The target is bacterial ferrous iron transport protein A. Its binding site spans several strands and the neighboring loops.

Target sequence: MRIQMTTLKELPVGGKALIRKVGGNPVLKKRLLIMGVVPGTRVSVDNVAPLGDPIDIALKGFHLSLRKEEAEFIEVEVL

The starting binder is an antibody Fv: VH: QVQLQQPGSELVRPGASVKLSCKASGYIYTNYYMHWVKQRPGQGLEWIGNILTGNGNTNYNEKFKRKATLTVDTSSNTAYMELSSLTSEDSAVYFCTVNQGRYWGQGTSVTVSS VL: DVVMTQTPLSLPVSLGDQASISCRSSQSLVNEFGFNDLHWYLQKPGQSPKLLIYKADNRHSGVPDRFSGSGSGTDFTLKISRVEAEDLGVYFCSQTLQPPYTFGGGTKLEIK

Structure prediction before any mutation:
């Protein structure tokens, strides 16, 4: 089995992944980390609106809506 | 606007095969799960399986594993389901759906005429 | 397979009534994130199913607020606070916790 790396922007609805890296500029990165988007966290994509955002994700105990510009900087290992 | 285009009906003979199409438009993602659902009158809804369009990987309901074959043509953004060895039990409406049930095709009514 | 059992099979109502539909699963639908993988659809005659409620209690975009979902684990309820003519049709619950994904047998909401 090959390890597949992608971003939350590219993960299909219904897909699950493990967060590996949170990038972006320092303001964006801090905001994502404060929202609970941290390396080592399991995540799923529950919905994507027709225009490509918001992207609704589930994390343990809560869910978040992300813009595609936020999701593209969240690197994940596909599970 | 997301649209899943399915032909309205197919009339087929017992023992033959039919290949049903579902063309997605207005959905900007190229890597997504396409699901197929069977509905017979009075029988409710049955999940047949899905296909991940980015790599062609399939998951089948065991009940349909020898009946249905799911494929995709990524160049036309069209998913296909081939139903083989048709019997009257296969007469039903077949829907395609994406985004965990948020968008549905209008369904193809398959009639297997003896 | 997860068996989904809906009651009642037929629910006659007058317009303006409250309606309540039950869905029970043969096992817990709580996923690894703590949410229920239980969904509600309405299918009007001659149409495809339309999503109403996802993950037990979240209204899908554009669904009127007279629809609400509740429940957890194995017992779930869809409520319609004031039935309108456009609400008539067949309601299905479904689970997506584990393949094969399965549907309830349906509840027909119809005029008395």
């Amino acid at each position: 089995m090959r390890i597949q790396m992608t971003t939350l922007k590219e993960l299909p609805v219904g897909g699950k992944a493990l967060i590996r890296k949170v990038g972006g500029n320092p303001v964006l990165k801090k905001r994502l980390l404060i929202m609970g988007v941290v390396p080592g966290t399991r995540v799923s994509v529950d919905n994507v609106a027709p225009l490509g955002d918001p992207i609704d994700i589930a994390l343990k105990g809560f869910h978040l809506s992300l813009r595609k510009e936020e999701a593209e900087f969240i690197e994940v290992e596909v599970l | 606007q997301v649209q899943l285009q399915q032909p309205g009906s197919e009339l087929v003979r017992p023992g033959a095969s039919v290949k049903l199409s579902c063309k997605a438009s207005g959905y900007i993602y190229t890597n997504y799960y396409m699901h197929w659902v069977k509905q017979r009158p009075g029988q409710g809804l049955e999940w047949i399986g899905n296909i991940l369009t980015g790599n062609g990987n399939t998951n089948y309901n065991e009940k349909f594993k020898r009946k249905a074959t799911l494929t995709v043509d990524t160049s036309s953004n069209t998913a296909y389901m081939e139903l083989s060895s048709l019997t009257s039990e296969d007469s039903a409406v077949y829907f395609c759906t994406v985004n965990q049930g948020r968008y549905w095709g209008q369904g193809t009514s398959v009639t297997v005429s003896s | 397979d997860v068996v989904m059992t809906q009651t009642p099979l037929s629910l006659p109502v007058s317009l303006g009534d409250q309606a309540s539909i039950s869905c029970r699963s043969s096992q817990s639908l709580v996923n690894e994130f703590g949410f229920n993988d239980l969904h509600w659809y309405l299918q009007k005659p001659g149409q495809s199913p339309k999503l109403l409620i996802y993950k037990a209690d979240n209204r899908h975009s554009g669904v009127p607020d007279r629809f609400s979902g509740s429940g957890s684990g194995t017992d779930f309820t869809l409520k319609i606070s004031r039935v309108e003519a456009e609400d008539l049709g067949v309601y299905f619950c479904s689970q997506t916790l584990q393949p094969p994904y399965t549907f309830g047998g349906g509840t027909k909401l119809e005029i008395k």

Binder residues carry H: (heavy) or L: (light), and target residues have no prefix. Numbering is sequential along each chain. Each round alters the template, the best design so far. All structures, and all judgments of whether binding rises, falls or holds steady, come from computation rather than measurement.

Round 1. What follows from H:p.Arg102Trp/L:p.Phe35Leu, in CDR-H3 and CDR-L1?

Prediction: Affinity is expected to fall sharply. In the template, H:Arg102 hydrogen-bonds to the Asp46 backbone and lies against Asn47, while L:Phe35 covers Ala58, Gly61 and Phe62. The variant cannot be placed reliably, and either substitution could be responsible.

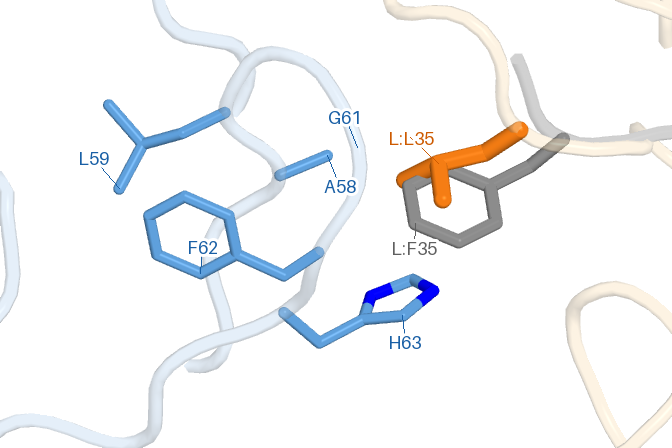
L:p.Phe35Leu near Ala58, Gly61 and Phe62, with the old side chain gray, the new one orange and target residues blue. Dashes in these pictures mark polar contacts in a single prediction; the text counts only contacts that most of the models share.

Round 2. How does H:p.Asn99Tyr fare in CDR-H3?

Prediction: The calculation strongly disfavors it. H:Asn99 rests on Val13 and hydrogen-bonds to Asn47 and the Val48 backbone. Tyrosine is probably too bulky to reproduce these bonds, though no dependable pose is available to confirm this.

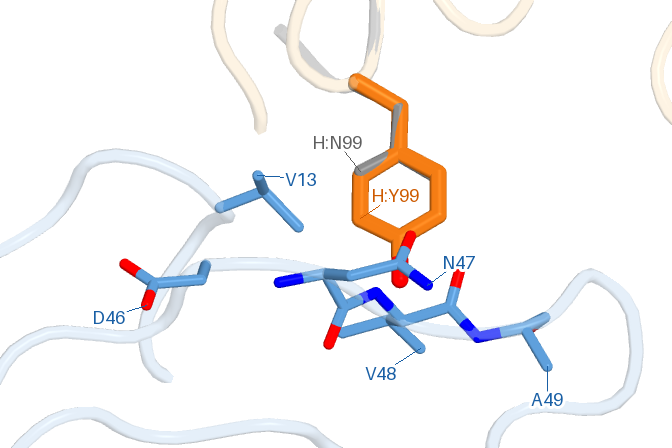
H:p.Asn99Tyr laid onto the template's pose near Val13, Asn47 and Val48.

Round 3. What does L:p.Lys55Tyr do in CDR-L2?

Prediction: Predicted affinity is much lower. L:Lys55 forms a salt bridge with Asp46, which neutral tyrosine cannot supply. Losing the charge pair is a plausible cause, although the variant's placement is uncertain.

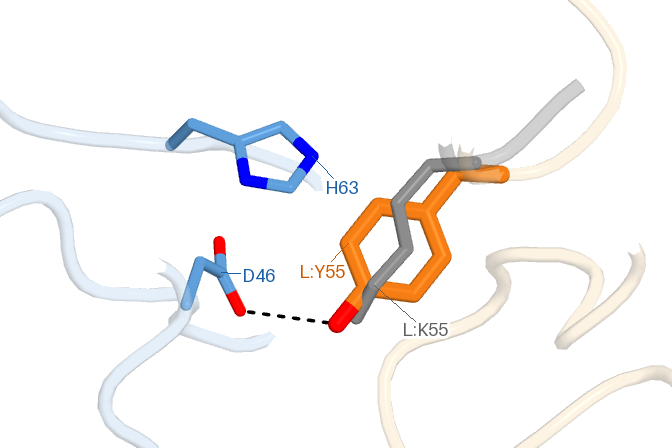
L:p.Lys55Tyr near Asp46 and His63.

Round 4. What happens with H:p.Tyr32Gly/H:p.Asn99Lys, in CDR-H1 and CDR-H3?

Prediction: The pair is expected to hurt badly. H:Tyr32 only grazes Pro12, but glycine could loosen its loop, and lysine lacks the compact amide that H:Asn99 offers Asn47 and Val48. No trustworthy pose emerges, and the two effects cannot be separated.

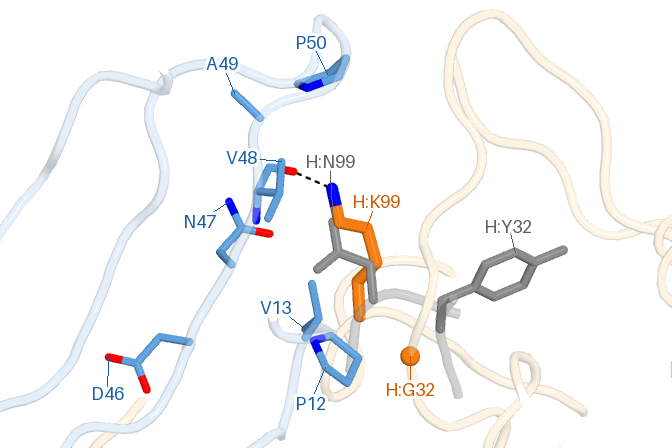
H:p.Tyr32Gly/H:p.Asn99Lys near Pro12, Val13, Asn47 and Val48.

Round 5. How is H:p.Asn99Pro/L:p.Phe33Arg, in CDR-H3 and CDR-L1, judged?

Prediction: It is predicted to diminish binding greatly, leaving the binding mode unresolved. Proline removes the hydrogen-bonding side chain of H:Asn99. L:Phe33 nestles against Arg42, Val43, Ser44, Ala58, Leu59 and Lys60, with a backbone hydrogen bond to Gly61. Arginine there would bring positive charge close to two basic residues.

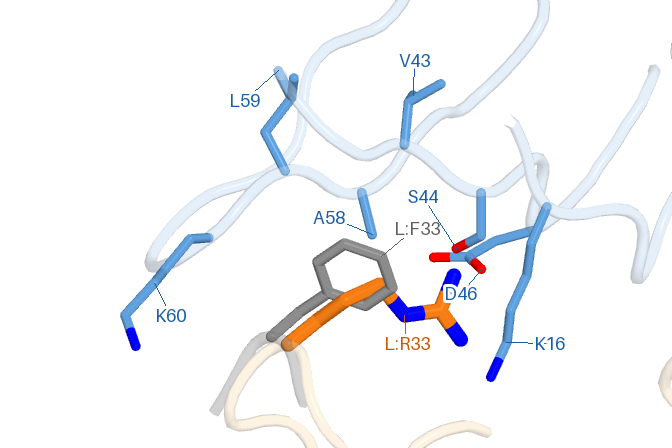
L:p.Phe33Arg laid onto the template's pose near Val43, Ala58 and Lys60.

Round 6. What comes of H:p.Tyr27Phe/H:p.Tyr29Arg in CDR-H1?

Prediction: The calculation favors the pair, and both enter the template. H:Tyr27 only brushes Val13, whereas H:Phe27 sits on Pro50, a suitable partner for a nonpolar ring. H:Arg29 keeps the tyrosine's contact with Val48 and trades its packing and hydrogen bond at Gly52 for bonds to the backbone of Lys9, Glu10 and Leu11. Neither substitution can be credited alone.

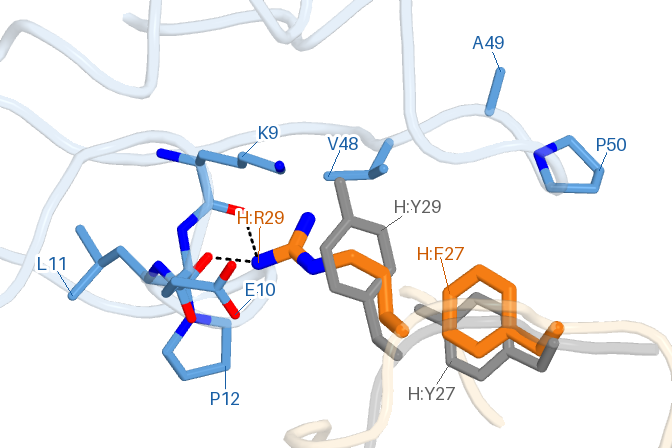
H:p.Tyr27Phe/H:p.Tyr29Arg near Lys9, Glu10, Leu11, Val48 and Pro50.

Round 7. What is the effect of L:p.Phe33Tyr in CDR-L1?

Prediction: A large drop in affinity is expected. The only addition is a hydroxyl, yet the model no longer settles on a position for the antibody. The close surroundings of L:Phe33, including Val43, Ala58 and Leu59, may accommodate a polar tip poorly.

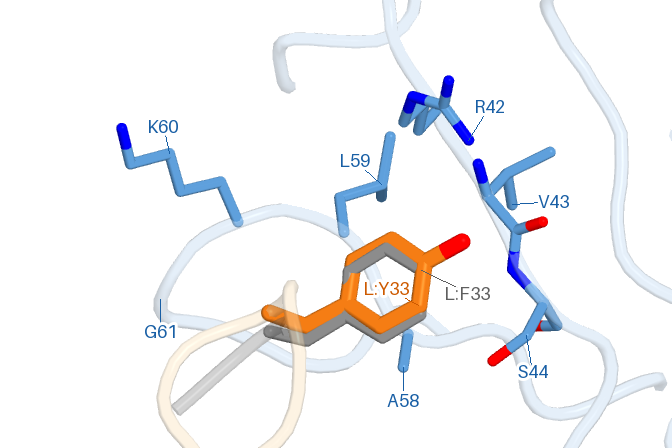
L:p.Phe33Tyr near Val43, Ala58 and Leu59.

Round 8. How does H:p.Arg102Asn/L:p.Phe33Gln, in CDR-H3 and CDR-L1, compare?

Prediction: Predicted affinity is far lower, with no credible pose. H:Arg102 hydrogen-bonds to both Asn47 and the Asp46 backbone in this template, and asparagine may be too short to do so. Glutamine also gives up the broad nonpolar face of L:Phe33. Either loss could matter.

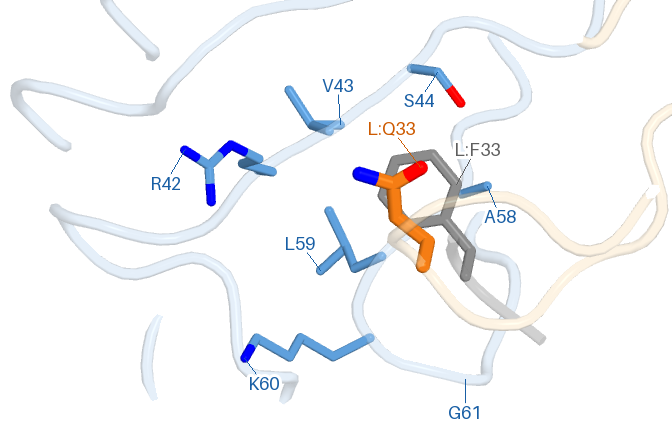
L:p.Phe33Gln near Arg42, Val43, Ala58 and Leu59.

Round 9. What does H:p.Ile28Val do in CDR-H1?

Prediction: It is expected to enhance affinity and is carried forward. Like isoleucine, H:Val28 touches Leu51 and shares a backbone hydrogen bond with Pro50, so the smaller side chain seems sufficient. Elsewhere, hydrogen bonds from H:Arg29 to Glu10 and from H:Arg102 to Asn47 disappear. The contacts do not explain the gain.

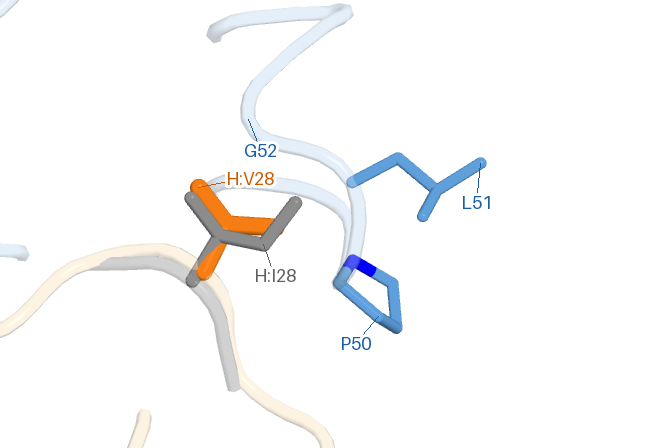
H:p.Ile28Val near Pro50, Leu51 and Gly52.

Round 10. What about H:p.Arg29Tyr, which restores the starting residue in CDR-H1?

Prediction: The reversion is predicted to boost binding and joins the template. H:Tyr29 retains the Val48 contact, while arginine's packing on Glu10 and its bonds to the Lys9 and Leu11 backbone are lost. Those bonds may not repay the cost of immobilizing a flexible, charged side chain. This hints that H:Phe27 drove the gain in round 6, although position 28 has since changed.

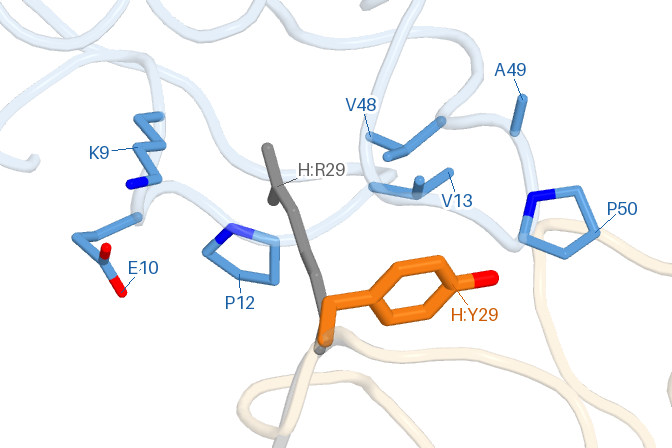
H:p.Arg29Tyr near Lys9, Glu10 and Val48.

Round 11. How does H:p.Gly26Asn fare in CDR-H1?

Prediction: It is strongly disfavored by the calculation, which finds no reliable pose. H:Gly26 makes only glancing contact with Pro50, so contacts say little here. The loop may need a backbone shape that glycine adopts most easily.

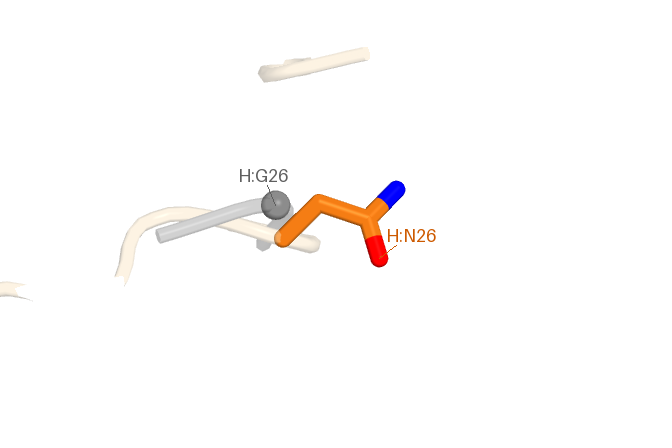
H:p.Gly26Asn laid onto the template's pose, with no target residue close enough to be drawn.

Round 12. What follows from H:p.Phe27His in CDR-H1?

Prediction: This substitution is expected to reduce affinity substantially. H:Phe27 lies against Pro50, and histidine's smaller, more polar ring probably suits that surface less well. The variant's own contacts remain uncertain.

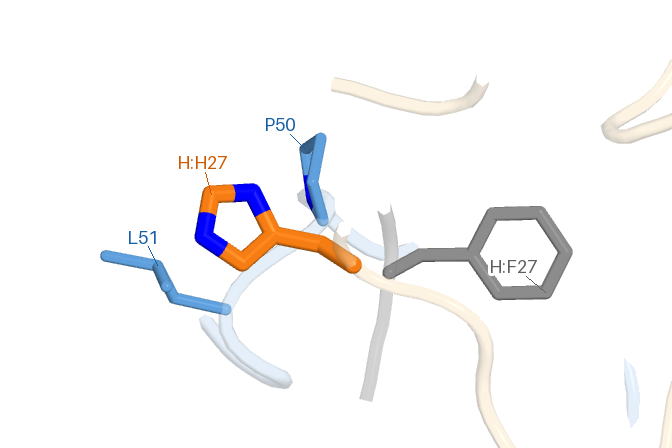
H:p.Phe27His laid onto the template's pose near Pro50 and Leu51.

Round 13. How is L:p.Phe33Pro judged in CDR-L1?

Prediction: Binding is predicted to weaken greatly, and the complex cannot be modelled with confidence. Proline lacks the reach of the L:Phe33 ring, and its constrained backbone could disturb the hydrogen bond with Gly61.

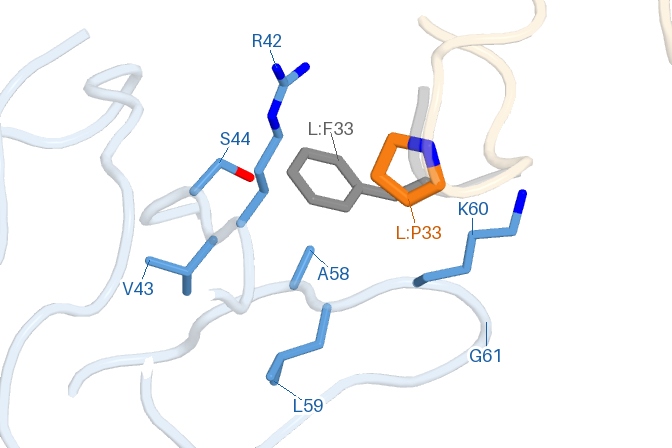
L:p.Phe33Pro laid onto the template's pose near Val43, Ala58 and Gly61.

Round 14. What happens with H:p.Tyr33Thr/L:p.Phe35Trp, in CDR-H1 and CDR-L1?

Prediction: The calculation heavily disfavors the combination. Threonine removes the ring that H:Tyr33 sets against Pro12, while tryptophan may crowd the place where L:Phe35 meets Gly61, Phe62 and His63. The pose is unresolved, and neither substitution is isolated.

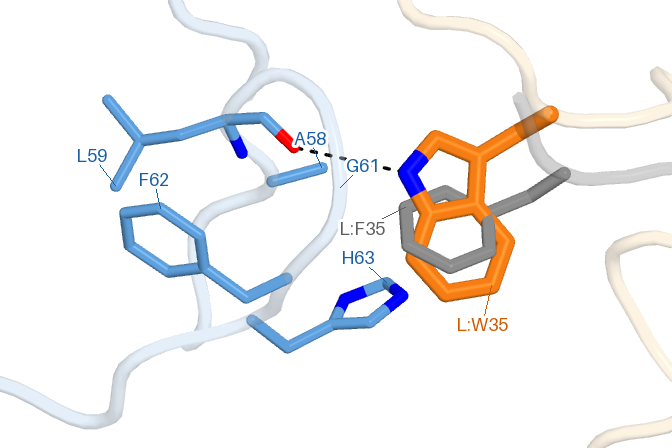
L:p.Phe35Trp near Gly61, Phe62 and His63.

Round 15. What comes of H:p.Tyr33Phe/L:p.Gly34Asp, in CDR-H1 and CDR-L1?

Prediction: Predicted affinity is higher, and both substitutions are kept. H:Phe33 preserves the aromatic contact with Pro12. L:Gly34 has no persistent partner, whereas L:Asp34 lies against Lys60 and forms a salt bridge with it. That charge pair is an appealing explanation, but it is not tested separately.

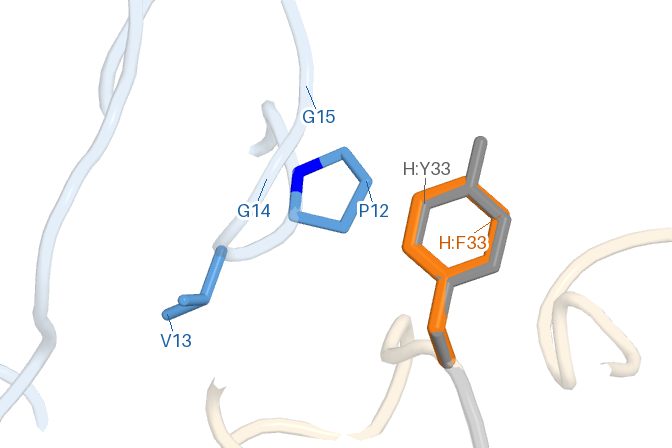
H:p.Tyr33Phe near Pro12 and Val13.

Round 16. How does H:p.Tyr103Asp/L:p.Phe33His, in CDR-H3 and CDR-L1, compare?

Prediction: It is expected to hurt considerably. H:Tyr103 just skims Pro50, and aspartate would put a charge near that nonpolar residue. Histidine makes the closely surrounded ring at L:33 smaller and more polar. Without a dependable pose or separate variants, the cause stays open.

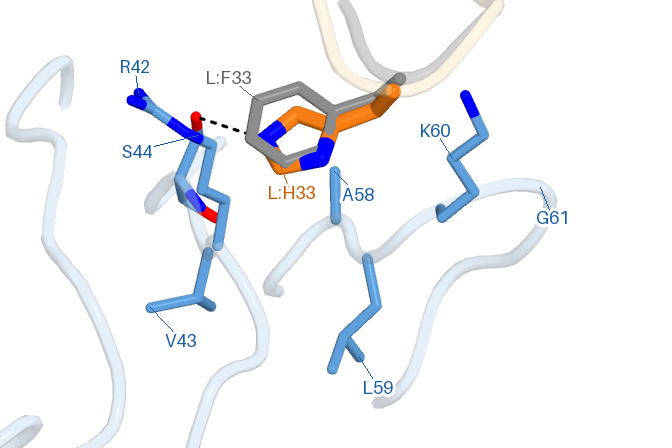
L:p.Phe33His near Val43, Ala58 and Leu59.

Round 17. What does L:p.Phe33Tyr do on the present template?

Prediction: It is predicted to diminish binding, though less severely than in round 7. L:Tyr33 keeps all of phenylalanine's contacts and adds a hydrogen bond to the Val43 backbone. That bond may not compensate for stripping water from the hydroxyl or fitting it into a tight space.

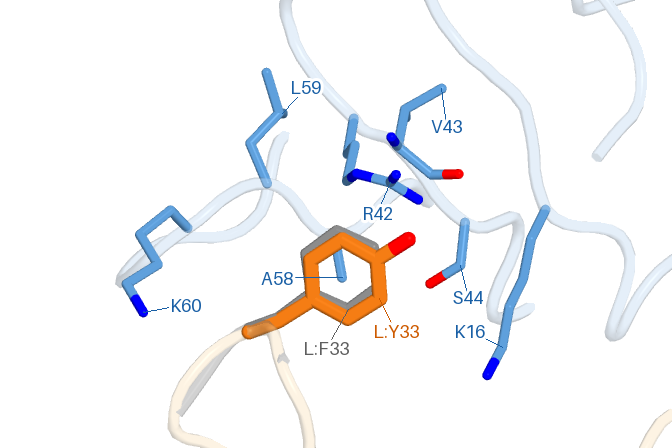
L:p.Phe33Tyr near Arg42, Val43, Ser44 and Ala58.

Round 18. What is the effect of H:p.Tyr32Ser in CDR-H1?

Prediction: Predicted affinity is much lower. Serine, like tyrosine, only grazes Pro12, and H:Asn31 even gains a contact with that residue, so the contacts do not account for the drop. The ring may support the loop's shape, which would also fit round 4.

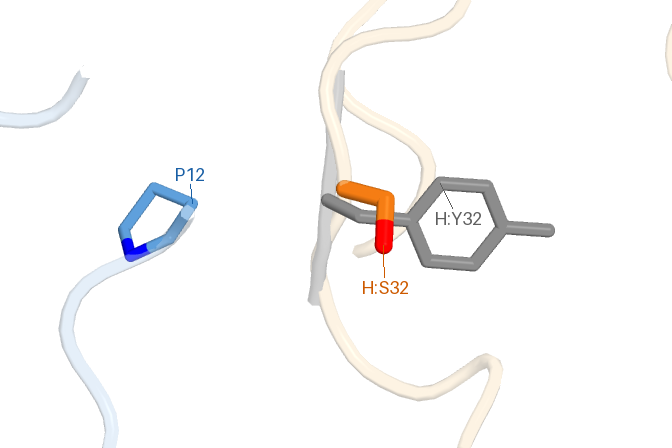
H:p.Tyr32Ser near Pro12.

The best design overall is the template from round 15, carrying H:p.Tyr27Phe/H:p.Ile28Val/H:p.Tyr33Phe/L:p.Gly34Asp. The calculation favors it strongly over the start and models its interface with confidence.

Its sequence is: VH: QVQLQQPGSELVRPGASVKLSCKASGFVYTNYFMHWVKQRPGQGLEWIGNILTGNGNTNYNEKFKRKATLTVDTSSNTAYMELSSLTSEDSAVYFCTVNQGRYWGQGTSVTVSS VL: DVVMTQTPLSLPVSLGDQASISCRSSQSLVNEFDFNDLHWYLQKPGQSPKLLIYKADNRHSGVPDRFSGSGSGTDFTLKISRVEAEDLGVYFCSQTLQPPYTFGGGTKLEIK

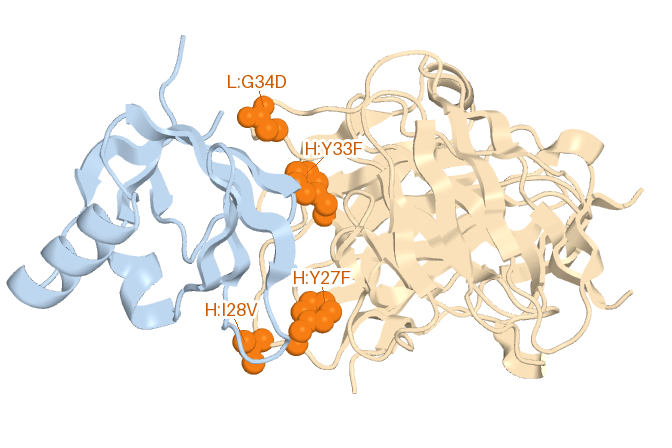
The whole final complex, with the target pale blue, the binder pale orange and side chains that differ from the start as orange spheres.

Against this target, the predictions favor nonpolar packing flanked by matched charges. They favor phenylalanine at L:33, against the Arg42–Ser44 and Ala58–Lys60 stretches, with L:Phe35 alongside over Gly61–His63. Around these rings, L:Glu32 pairs with Lys16 and Arg42, L:Asp34 with Lys60, and L:Lys55 with Asp46.

In the heavy chain, the preferred model sets nonpolar rings against the target's prolines, H:Phe27 on Pro50 and H:Phe33 on Pro12, with the small H:Val28 on Leu51 and H:Tyr29 on Val48. Along Asp46–Val48 it relies on hydrogen bonds from the compact amide of H:Asn99 and the long side chain of H:Arg102.

The predictions argue against replacing L:Phe33, even with tyrosine, putting a polar ring at H:27, enlarging H:Asn99 or removing the charge at L:55. They also favor keeping H:Gly26 and H:Tyr32 despite their slight contact with the target, and give no reason to pursue an extra hydrogen bond at the expense of a well-fitting ring.